# Reshaping a minibinder for a Hahella Knr4/Smi1-like protein

The surface covered by the binder ran across helices, strands and loops of a Knr4/Smi1-like domain-containing protein from Hahella, mixing aromatic and aliphatic side chains with charged ones. The 71-residue minibinder met it mainly through its second helix and through loop residues.

Target sequence: MIENFKKQLGENLKVLIKSGLIPGYSGIGAKELCKVEEYALGSLPYVYKEFLITCGKEPSRYFKEVSIDLYPDLLELKDVFDEANSEAKSPVTLESDVFLIGEYSGEQFWYFKMSDGNDPAVYFLSIWDNHTYKEDDHLSNFLLSISGVRT

Starting binder sequence: MPTDEEVEEVNRALREAYERHVAAGRRPPFEPVEEDPDGGLRFLDPDEDDPIRAVAAYARAVRWLRSLGLL

The predicted pose of the binder on its target:
């Protein structure tokens, strides 16, 4: 539930530390958040903003391995996408409100739509075969799923 | 950490999902690690010695399977 997102994320991060999967975590500050919103050309959804403020600062090997980019690497995602897309056999046109949050191998991407509210759905996109599907109905569930490991 | 049993259960589901995607002309969101000598492709390496890679790969696999309704 969005109401408990920050609390549950904090609990998940403590488990990640206890399990040795992350050495610690840090979030972005107000200036960094401003840069992300300038890059996004708008206000971020509440859930994503809370995620970045809580634990959204690089480096994080764990989040990289689950294909989610943190600050400042997330600011590179549009360029990564554009480069891969220019070489694709069936280039994809992204809707104007897409915000990329992660990538794998430069061919697979995860995103939400800025217009989808404070806890938007998360989509998967493969440039290789121009295939998109909804991976999670809620970014909060998505982020809690990748941070909530059993160890 | 996922147990060997959990990894093998997920690998069976991943193999089925992979084969369905390939049959439909789609590329699954990840490539197999190696062929299983007992009859198929394997996606999660039960011998992965890096706990971060092992846990993260398992988490990504479960996430994909749930999105397909297979878990």
């Amino acid at each position: 539930m969005i109401e408990n997102f920050k609390k549950q994320l904090g609990e998940n991060l403590k488990v990640l530390i206890k399990s040795g999967l992350i050495p610690g975590y840090s979030g972005i500050g107000a200036k960094e958040l401003c840069k992300v919103e300038e890059y996004a050309l708008g206000s971020l959804p509440y859930v994503y903003k809370e995620f970045l403020i809580t634990c959204g600062k690089e480096p994080s090997r764990y989040f990289k391995e689950v294909s989610i980019d943190l600050y400042p690497d997330l600011l590179e995602l549009k360029d990564v996408f554009d480069e891969a897309n220019s070489e694709a056999k069936s280039p994809v046109t992204l809707e104007s409100d897409v915000f990329l949050i992660g990538e794998y191998s430069g061919e697979q991407f995860w995103y939400f739509k800025m217009s989808d509210g404070n806890d938007p759905a998360v989509y998967f996109l493969s440039i290789w075969d121009n295939h998109t599907y909804k991976e999670d109905d809620h970014l909060s569930n998505f982020l809690l799923s990748i941070s909530g490991v059993r160890t | 950490m996922p147990t060997d049993e959990e990894v093998e259960e997920v690998n069976r589901a991943l193999r089925e999902a992979y084969e369905r995607h390939v049959a439909a002309g789609r590329r699954p969101p990840f490539e197999p690690v190696e062929e299983d000598p007992d009859g198929g492709l394997r996606f999660l390496d039960p011998d992965e010695d890096d706990p971060i890679r092992a846990v993260a790969a398992y988490a990504r696999a479960v996430r994909w399977l749930r999105s397909l309704g297979l878990l």

All structures here were modeled, and every effect on binding is a computed estimate that no experiment has tested. Each variant was compared with the parent sequence, meaning the best design up to that point. Residues belong to the binder unless identified as the target's.

## 1. Ile52Ala/Trp64Phe

In the second helix, Ile52 rested against target Leu21, Arg61 and Tyr62, while Trp64 hydrogen-bonded to target Tyr133. Our model estimated that Ile52Ala/Trp64Phe greatly diminished binding. No reliable bound arrangement emerged. Alanine offers less nonpolar surface and phenylalanine lacks tryptophan's hydrogen-bond donor, but their effects could not be separated here.

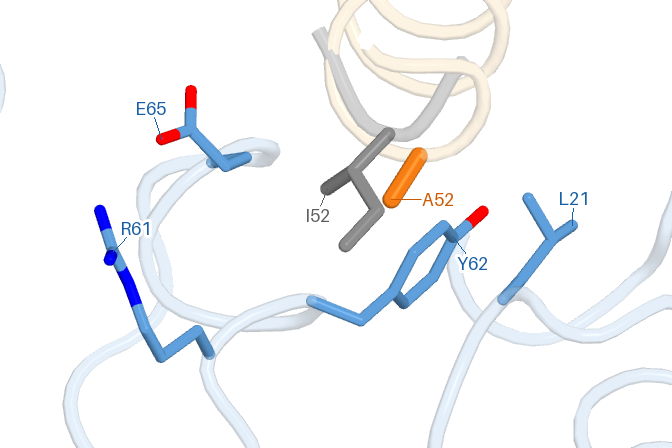
Ile52Ala beside target Leu21, Arg61 and Tyr62, with the old side chain gray, the new one orange and target residues blue. Dashes in these pictures mark polar contacts in a single prediction; the discussion ignores those that don't recur across predictions.

## 2. Arg63Val

Arg63, in the second helix, lay against target Phe142 and Ile146 and formed a salt bridge with target Glu135. Introducing Arg63Val increased the binder's predicted affinity, and this became the parent sequence. Val63 touched target Glu135, Phe142 and Ser145, and Val55 gained contact with target Tyr62. A compact nonpolar group probably suited this partly hydrophobic patch well enough to outweigh the lost salt bridge.

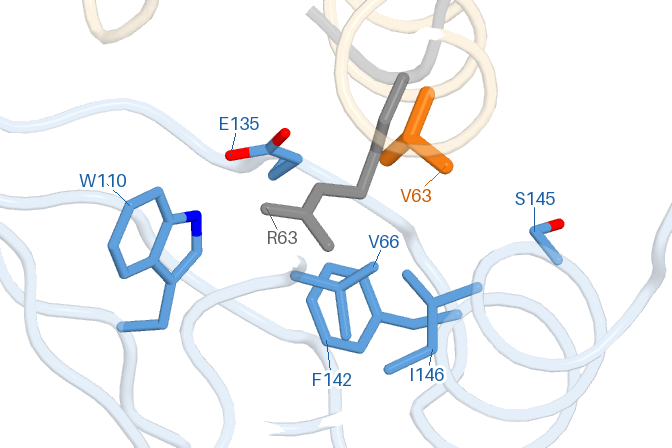
Arg63Val among target Glu135, Phe142, Ser145 and Ile146.

## 3. Arg27Asp/Ile52Leu/Val55Ser/Tyr58Phe

Loop residue Arg27 paired with target Glu107, leaned on target Trp128 and made a backbone hydrogen bond to target Asp129. In the second helix, Ile52 met target Leu21, Arg61 and Tyr62, Val55 met target Leu21, Tyr62 and Val149, and Tyr58 grazed target Arg150. For binding, these mutations were predicted to be detrimental.

Asp27 gained hydrogen bonds to target Gln108 and Ser126 but faced the like charge of target Glu107. Leu52 traded target Leu21 for Glu65, Ser55 kept only target Leu21, and Phe58 settled against target Arg150. Repulsion and lost nonpolar contact may have outweighed new salt bridges elsewhere.

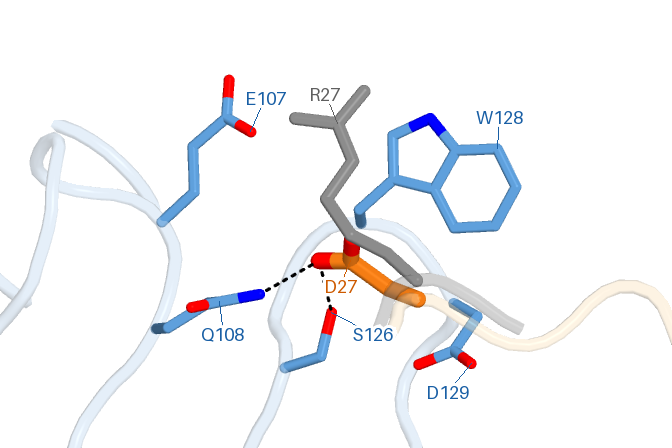
Arg27Asp near target Glu107, Gln108, Ser126 and Trp128.

## 4. Arg60His

From the second helix, Arg60 reached target Val66 and Trp110 and formed a salt bridge with target Glu135. With Arg60His, modeled affinity fell sharply. The binder could not be placed with confidence. Histidine's shorter, stiffer side chain may have fitted poorly where arginine could extend along the surface.

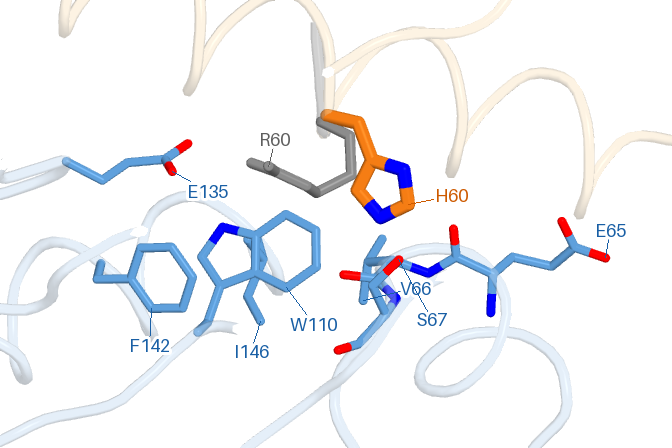
Arg60His overlaid on the earlier design's pose, near target Val66, Trp110 and Glu135.

## 5. Arg27Asp/Val55Ser/Arg66Lys/Ser67Ala

Arg27 paired with target Glu107, and Val55 touched target Leu21, Tyr62 and Val149. Late in the second helix, Arg66 sat near the similarly charged target Arg150, and Ser67 touched target Glu135. This variant's predicted affinity was diminished versus the parent sequence.

Asp27 again exchanged the salt bridge for hydrogen bonds, and Ser55 touched only target Leu21. Lys66 had no lasting contact, while Ala67 stayed on target Glu135. Sharing Arg27Asp/Val55Ser with variant 3 made that pair suspect without isolating either mutation.

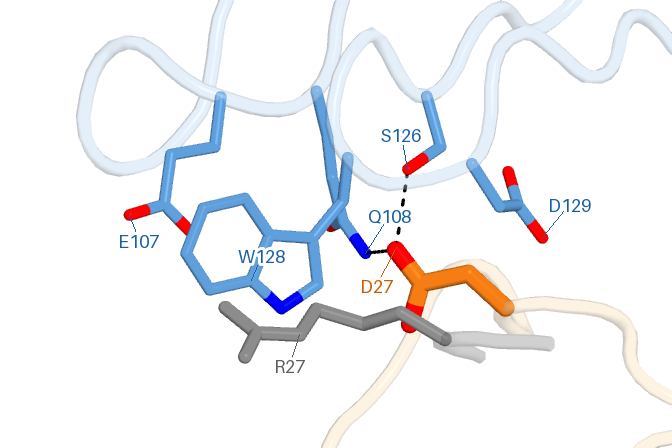
Arg27Asp with target Gln108, Ser126, Trp128 and Asp129.

## 6. Pro29Ser/Tyr58Phe/Val63Lys/Ser67Arg

Loop residue Pro29 lay on target Phe124, Tyr58 brushed target Arg150, Val63 occupied the patch around target Phe142, and Ser67 met target Glu135. Following these mutations, computed affinity decreased greatly relative to the parent sequence. No trustworthy complex was obtained, so adding positive charges near target Glu135 apparently could not offset the combined disruption.

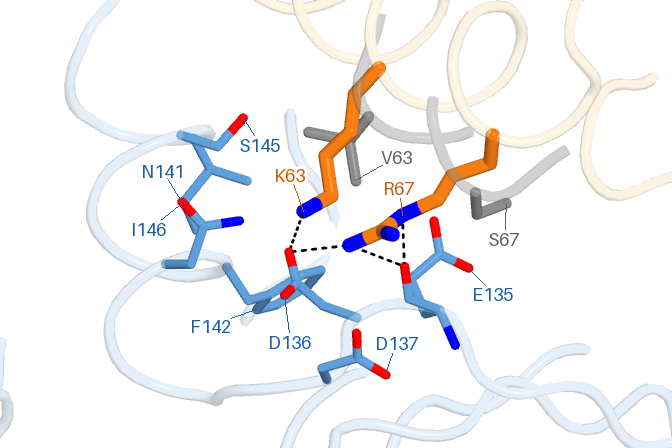
Val63Lys/Ser67Arg near target Glu135, Asp137 and Phe142.

## 7. Arg26Ser/Arg27Lys/Ile52Val/Ala56Val

In the loop, Arg26 touched target His131, and Arg27 engaged target Glu107, Trp128 and Asp129. In the second helix, Ile52 sat by target Leu21, Arg61 and Tyr62, and Ala56 faced target Tyr62 and Glu65. Our model estimated that the combination severely diminished binding. Without a dependable bound structure, the cause remained unclear.

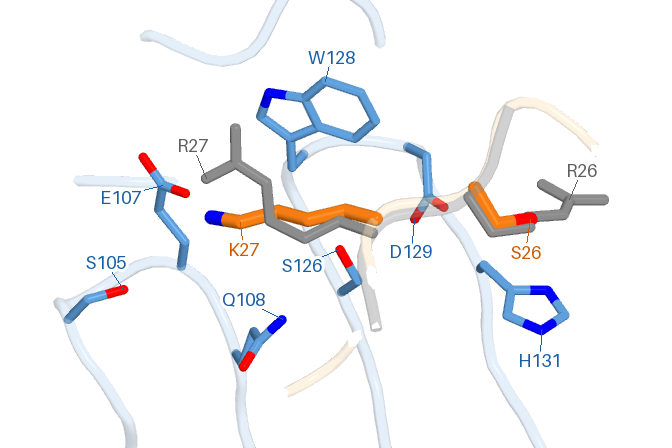
Arg26Ser/Arg27Lys superimposed on the earlier design's pose, near target Glu107, Trp128 and His131.

## 8. Asp50Thr/Tyr58Phe/Val63Leu/Arg66Pro

Loop residue Asp50 formed a salt bridge with target Arg61, Val63 touched target Phe142, and Tyr58 and Arg66 lay near target Arg150. Introducing these mutations greatly decreased predicted affinity, leaving the binder's placement uncertain. Threonine cannot form a salt bridge, and proline lacks the backbone NH used in helical hydrogen bonding. Either could have contributed.

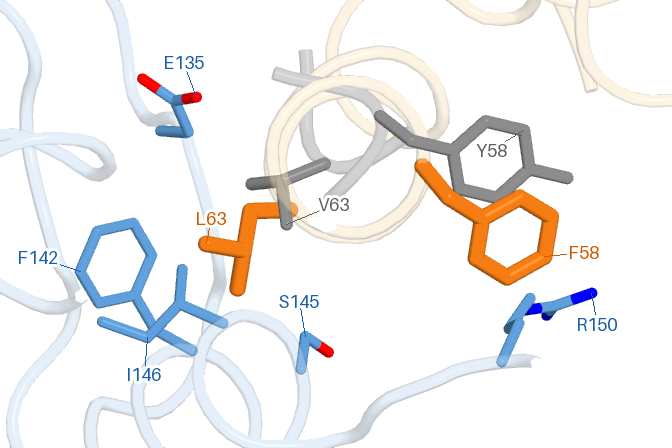
Tyr58Phe/Val63Leu overlaid on the earlier design's pose, near target Phe142, Ile146 and Arg150.

## 9. Met1Gln/Asp50Glu/Ala56Pro/Val63Thr

Met1 skimmed target Thr151, Asp50 paired with target Arg61, Ala56 faced target Tyr62 and Glu65, and Val63 met target Phe142. For binding, this set was predicted to be strongly detrimental. No credible binding mode appeared. A proline within the main contact helix was a plausible cause, though it was not tested alone.

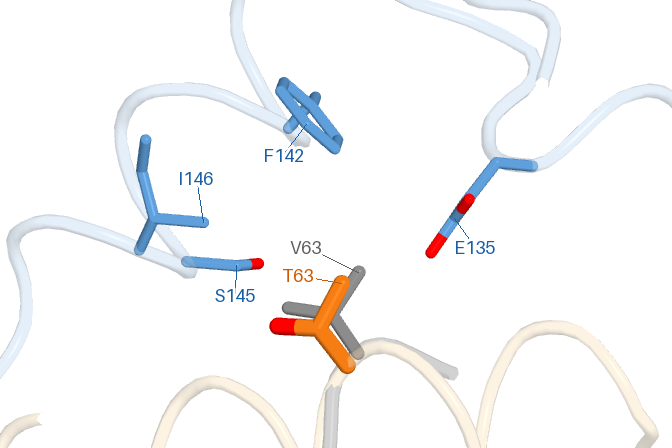
Val63Thr placed on the earlier design's pose, beside target Glu135, Phe142 and Ser145.

## 10. Glu6Asp/Ile52Glu

Glu6, in the first helix, only grazed target Thr151, whereas Ile52 nestled against target Leu21, Arg61 and Tyr62. With Glu6Asp/Ile52Glu, modeled affinity fell steeply, and the complex was poorly defined. Although target Arg61 offered an opposite charge, stripping water from a carboxylate beside leucine and tyrosine was probably costly.

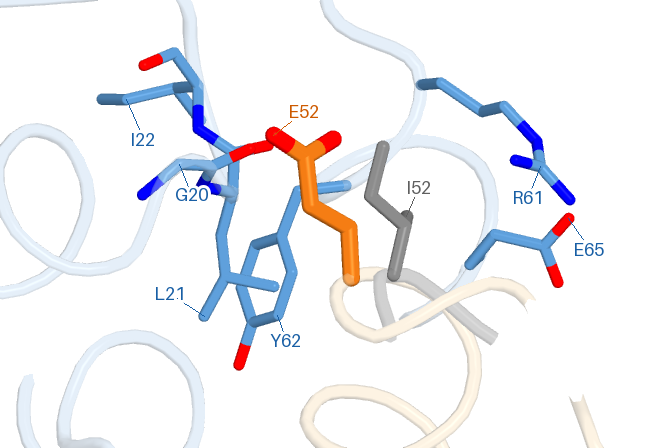
Ile52Glu overlaid on the earlier design's pose, near target Leu21, Arg61 and Tyr62.

## 11. Ala56Val

The methyl group of Ala56 sat against target Tyr62 and Glu65. Following Ala56Val, predicted affinity decreased greatly from that of the parent sequence. The binder found no reliable position. Branched valine probably crowded a spot where the helix closely approached the target, and it also favors helices less than alanine. This mutation alone could have accounted for variant 7.

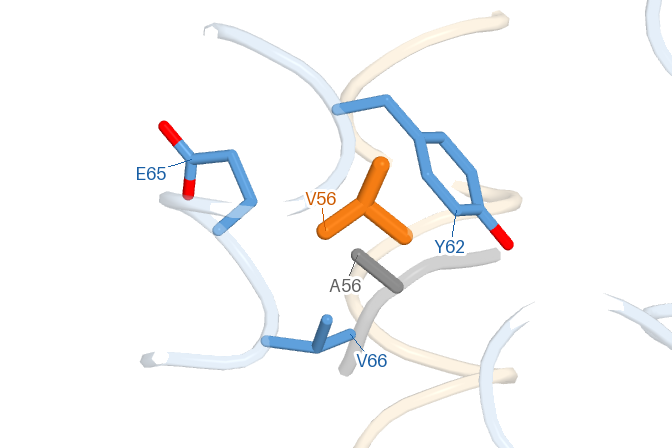
Ala56Val beside target Tyr62, Glu65 and Val66.

## 12. Met1Phe/Pro2Ala/Arg27Gln/Val63Ile

Met1 and Pro2 brushed the target's C-terminal end, Arg27 paired with target Glu107, and Val63 met target Glu135, Phe142 and Ser145. Our model estimated that these mutations diminished binding.

Phe1 grazed target Arg150, and Ala2 had no stable partner. Gln27 hydrogen-bonded to target Glu107, Gln108 and Ser126, while Ile63 added contact with target Ile146. Losing the charge at position 27 may have mattered, but the otherwise richer contacts did not explain the decline.

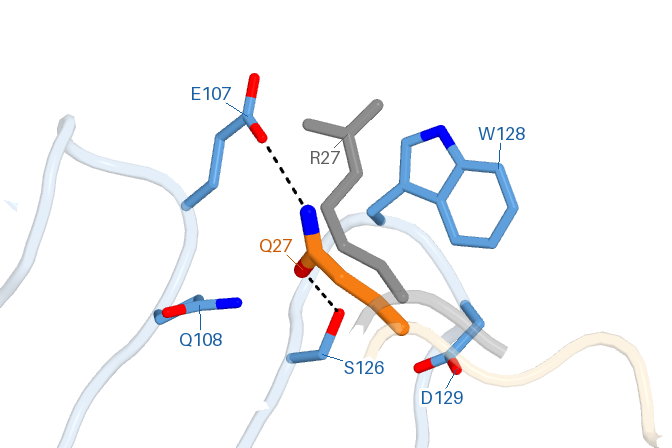
Arg27Gln among target Glu107, Gln108, Ser126 and Trp128.

## 13. Ala56Gly

Ala56Gly removed the methyl group facing target Tyr62 and Glu65. Predicted affinity was roughly retained, and the parent sequence was kept. Gly56 only skimmed target Tyr62, Glu65 and Val66, while nearby contacts shifted, with Arg53 reaching target Glu65 and Val55 leaving target Tyr62. Set beside Ala56Val, this suggested that small size mattered more here than the methyl's own contacts.

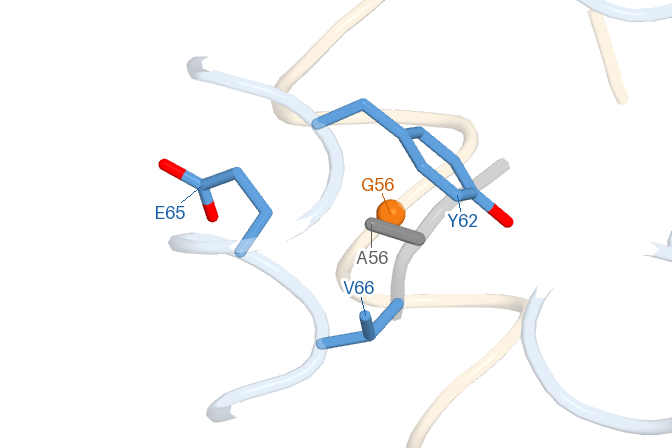
Ala56Gly beside target Tyr62, Glu65 and Val66.

## 14. Arg26Asn/Arg53Pro

Arg26 leaned on target His131, and Arg53, early in the second helix, lay near the positive charge of target Arg61. Introducing Arg26Asn/Arg53Pro decreased computed affinity. Asn26 still touched target His131, and Pro53 brushed target Arg61 and Glu65. However, Pro28 lost its backbone hydrogen bond to target Gln108, and Val55 left target Tyr62. Backbone shifts may have cost more than relieving the repulsion gained.

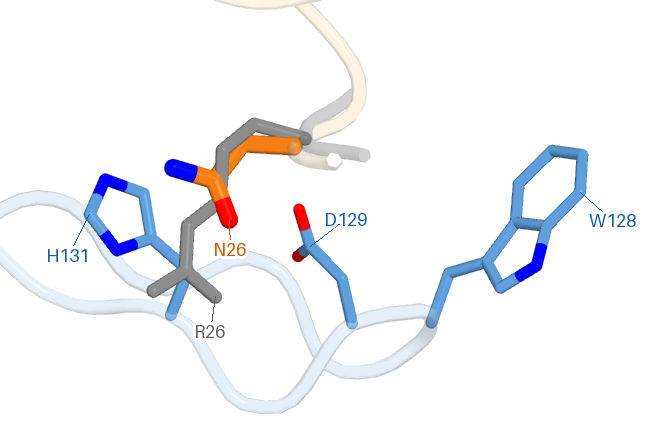
Arg26Asn near target Trp128, Asp129 and His131.

## 15. Val22Leu/Glu31Asp/Ile52Val/Trp64Phe

Val22 in the first helix and Glu31 in a loop had no persistent target partners. Ile52 touched target Leu21, Arg61 and Tyr62, and Trp64 hydrogen-bonded to target Tyr133. For binding, the combination was predicted to be beneficial, and it became the parent sequence.

Val52 kept isoleucine's partners, Phe64 lay against target Tyr133, and Glu6 gained a salt bridge to target Arg150. No single mutation could be credited. Still, the tolerance of Phe64 here pointed toward Ile52Ala as the likelier problem in variant 1.

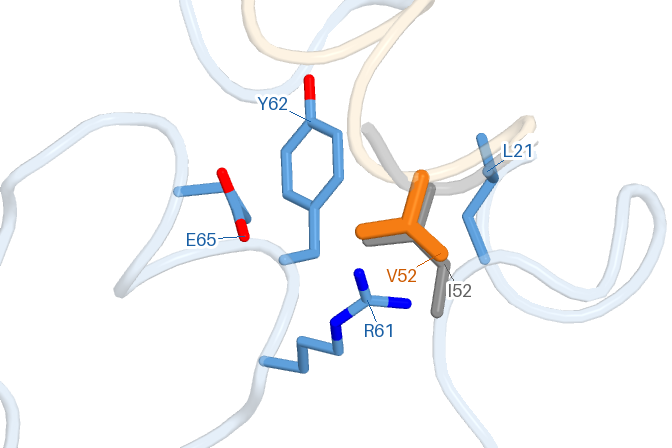
Ile52Val beside target Leu21, Arg61 and Tyr62.

## 16. Gly40Val/Val52Glu/Ala56Val/Val63Arg

Gly40, in the second strand, grazed target Tyr104. Val52 and Ala56 both met target Tyr62, and Val63 touched target Phe142. With these mutations, predicted affinity fell drastically, and no convincing complex remained. That fitted earlier evidence against valine at 56 and arginine at 63, and the suspicion about glutamate at 52.

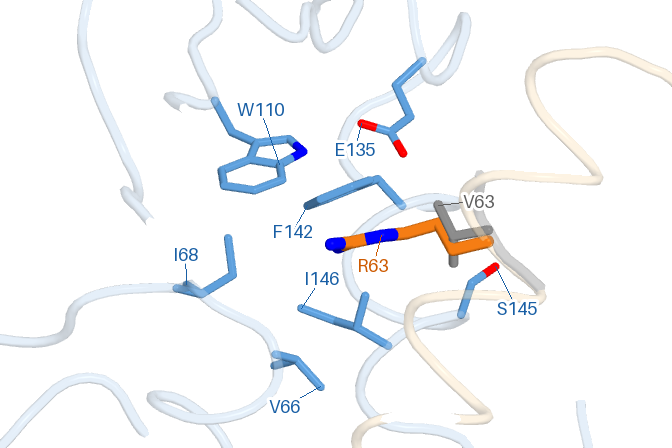
Val63Arg superimposed on the earlier design's pose, near target Glu135, Phe142 and Ile146.

## 17. His21Asp/Arg42Val

Neither His21 in the first helix nor Arg42 in the second strand consistently touched the target. Following His21Asp/Arg42Val, modeled affinity increased over the parent sequence, and both mutations were carried forward.

The new residues also lacked stable contacts. Arg60 gained a hydrogen bond to target Ser67 while losing target Trp110 and its salt bridge to target Glu135, so that bridge seemed dispensable. Pro29 left target Phe124. These contacts did not explain the gain, which may have involved the binder's fold or overall charge.

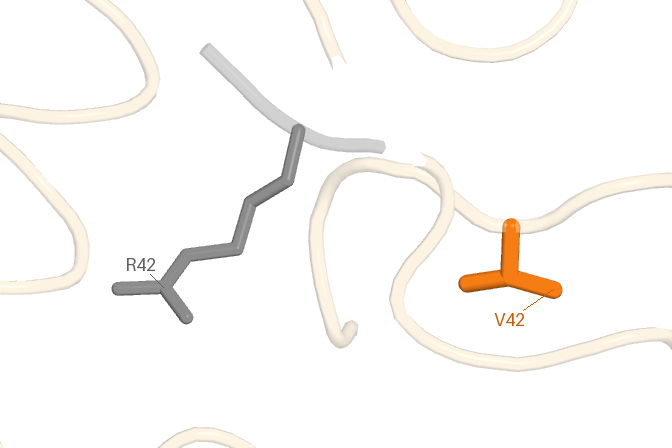
Arg42Val, with the old binder laid onto the new pose and no target residue close enough to draw.

## 18. Asp4Pro/Glu6Gln/Pro37Ala/Gly40Asp

In this parent sequence, Asp4 and Glu6 in the first helix, Pro37 in a loop and Gly40 in the second strand all lacked lasting target contacts. The variant's predicted affinity was improved, making it the parent sequence. Gln6 just reached target Arg150, the other new residues had no steady partners, and Arg60 lost its hydrogen bond to target Ser67. Direct contacts again offered no clear explanation.

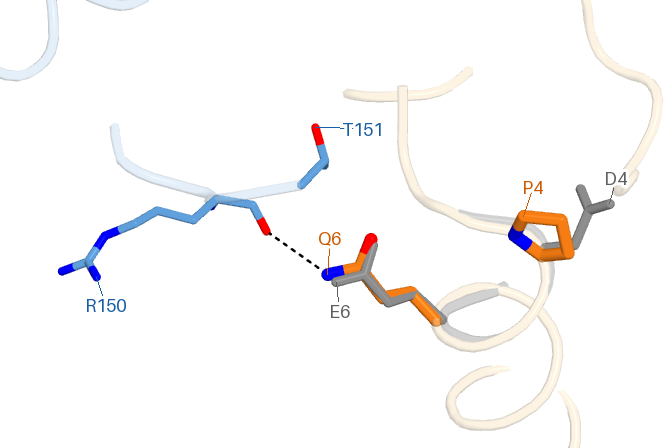
Asp4Pro/Glu6Gln with target Arg150 and Thr151.

## 19. Gln6Asn/Arg53Pro/Ala56Ile/Ser67Thr

Gln6 brushed target Arg150, Arg53 lay near target Arg61, Ala56 faced target Tyr62 and Glu65, and binder Ser67 touched target Glu135. Our model estimated that these mutations greatly diminished binding. The bound arrangement was unresolved. Isoleucine probably crowded position 56, as suspected for valine, and Pro53 may have added strain.

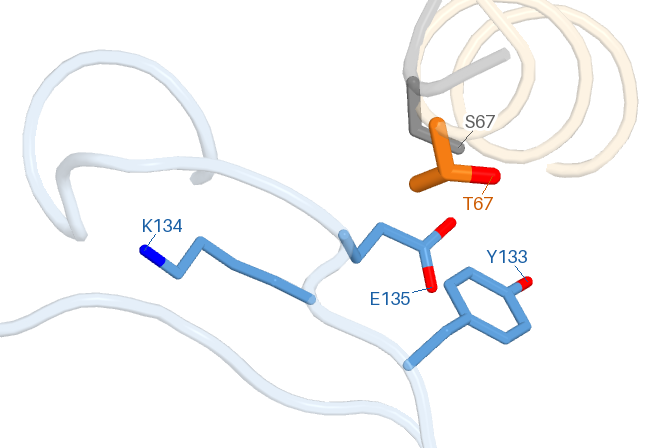
Ser67Thr overlaid on the earlier design's pose, near target Tyr133, Lys134 and Glu135.

## The resulting design and the target's preferences

Variant 18 was the best overall, with predicted binding far better than the starting design's. It combined Arg63Val, Val22Leu/Glu31Asp/Ile52Val/Trp64Phe, His21Asp/Arg42Val and Asp4Pro/Glu6Gln/Pro37Ala/Gly40Asp.

Final binder sequence: MPTPEQVEEVNRALREAYERDLAAGRRPPFDPVEEDADGDLVFLDPDEDDPVRAVAAYARAVVFLRSLGLL

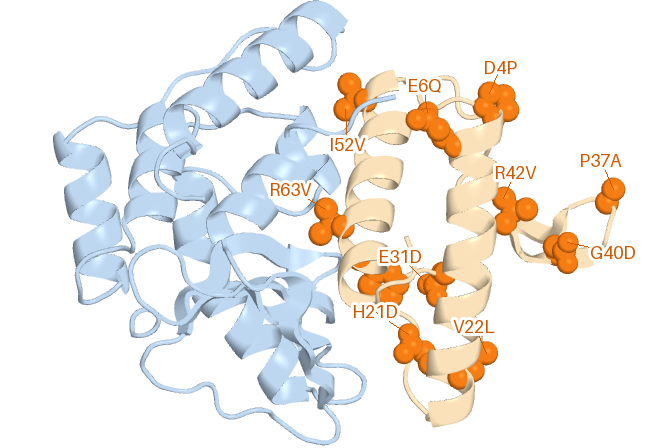
The whole final complex, with the target pale blue, the binder pale orange and side chains that differ from the start as orange spheres.

The predictions favored a second helix carrying compact nonpolar side chains: valine or isoleucine at 52 against target Leu21, Arg61 and Tyr62, and valine at 63 against target Phe142. Position 56 needed to stay as small as alanine or glycine, and position 60, beside target Val66, strongly preferred arginine to histidine. Combined mutations gave weaker support for valine at 55 on target Leu21, and either tryptophan or phenylalanine served at 64 beside target Tyr133.

In the loops, the best design kept Asp50 paired with target Arg61, Arg26 on target His131, Arg27 on target Trp128 and Asp129, and Pro29 on target Gln108 and Phe124, although none was tested alone. Positions with little direct contact also yielded predicted gains.

The predictions argued most clearly against branched side chains at 56 and arginine in place of valine at 63. More tentatively, they disfavored alanine or glutamate at 52, serine at 55, replacing Arg27 and putting proline in the second helix.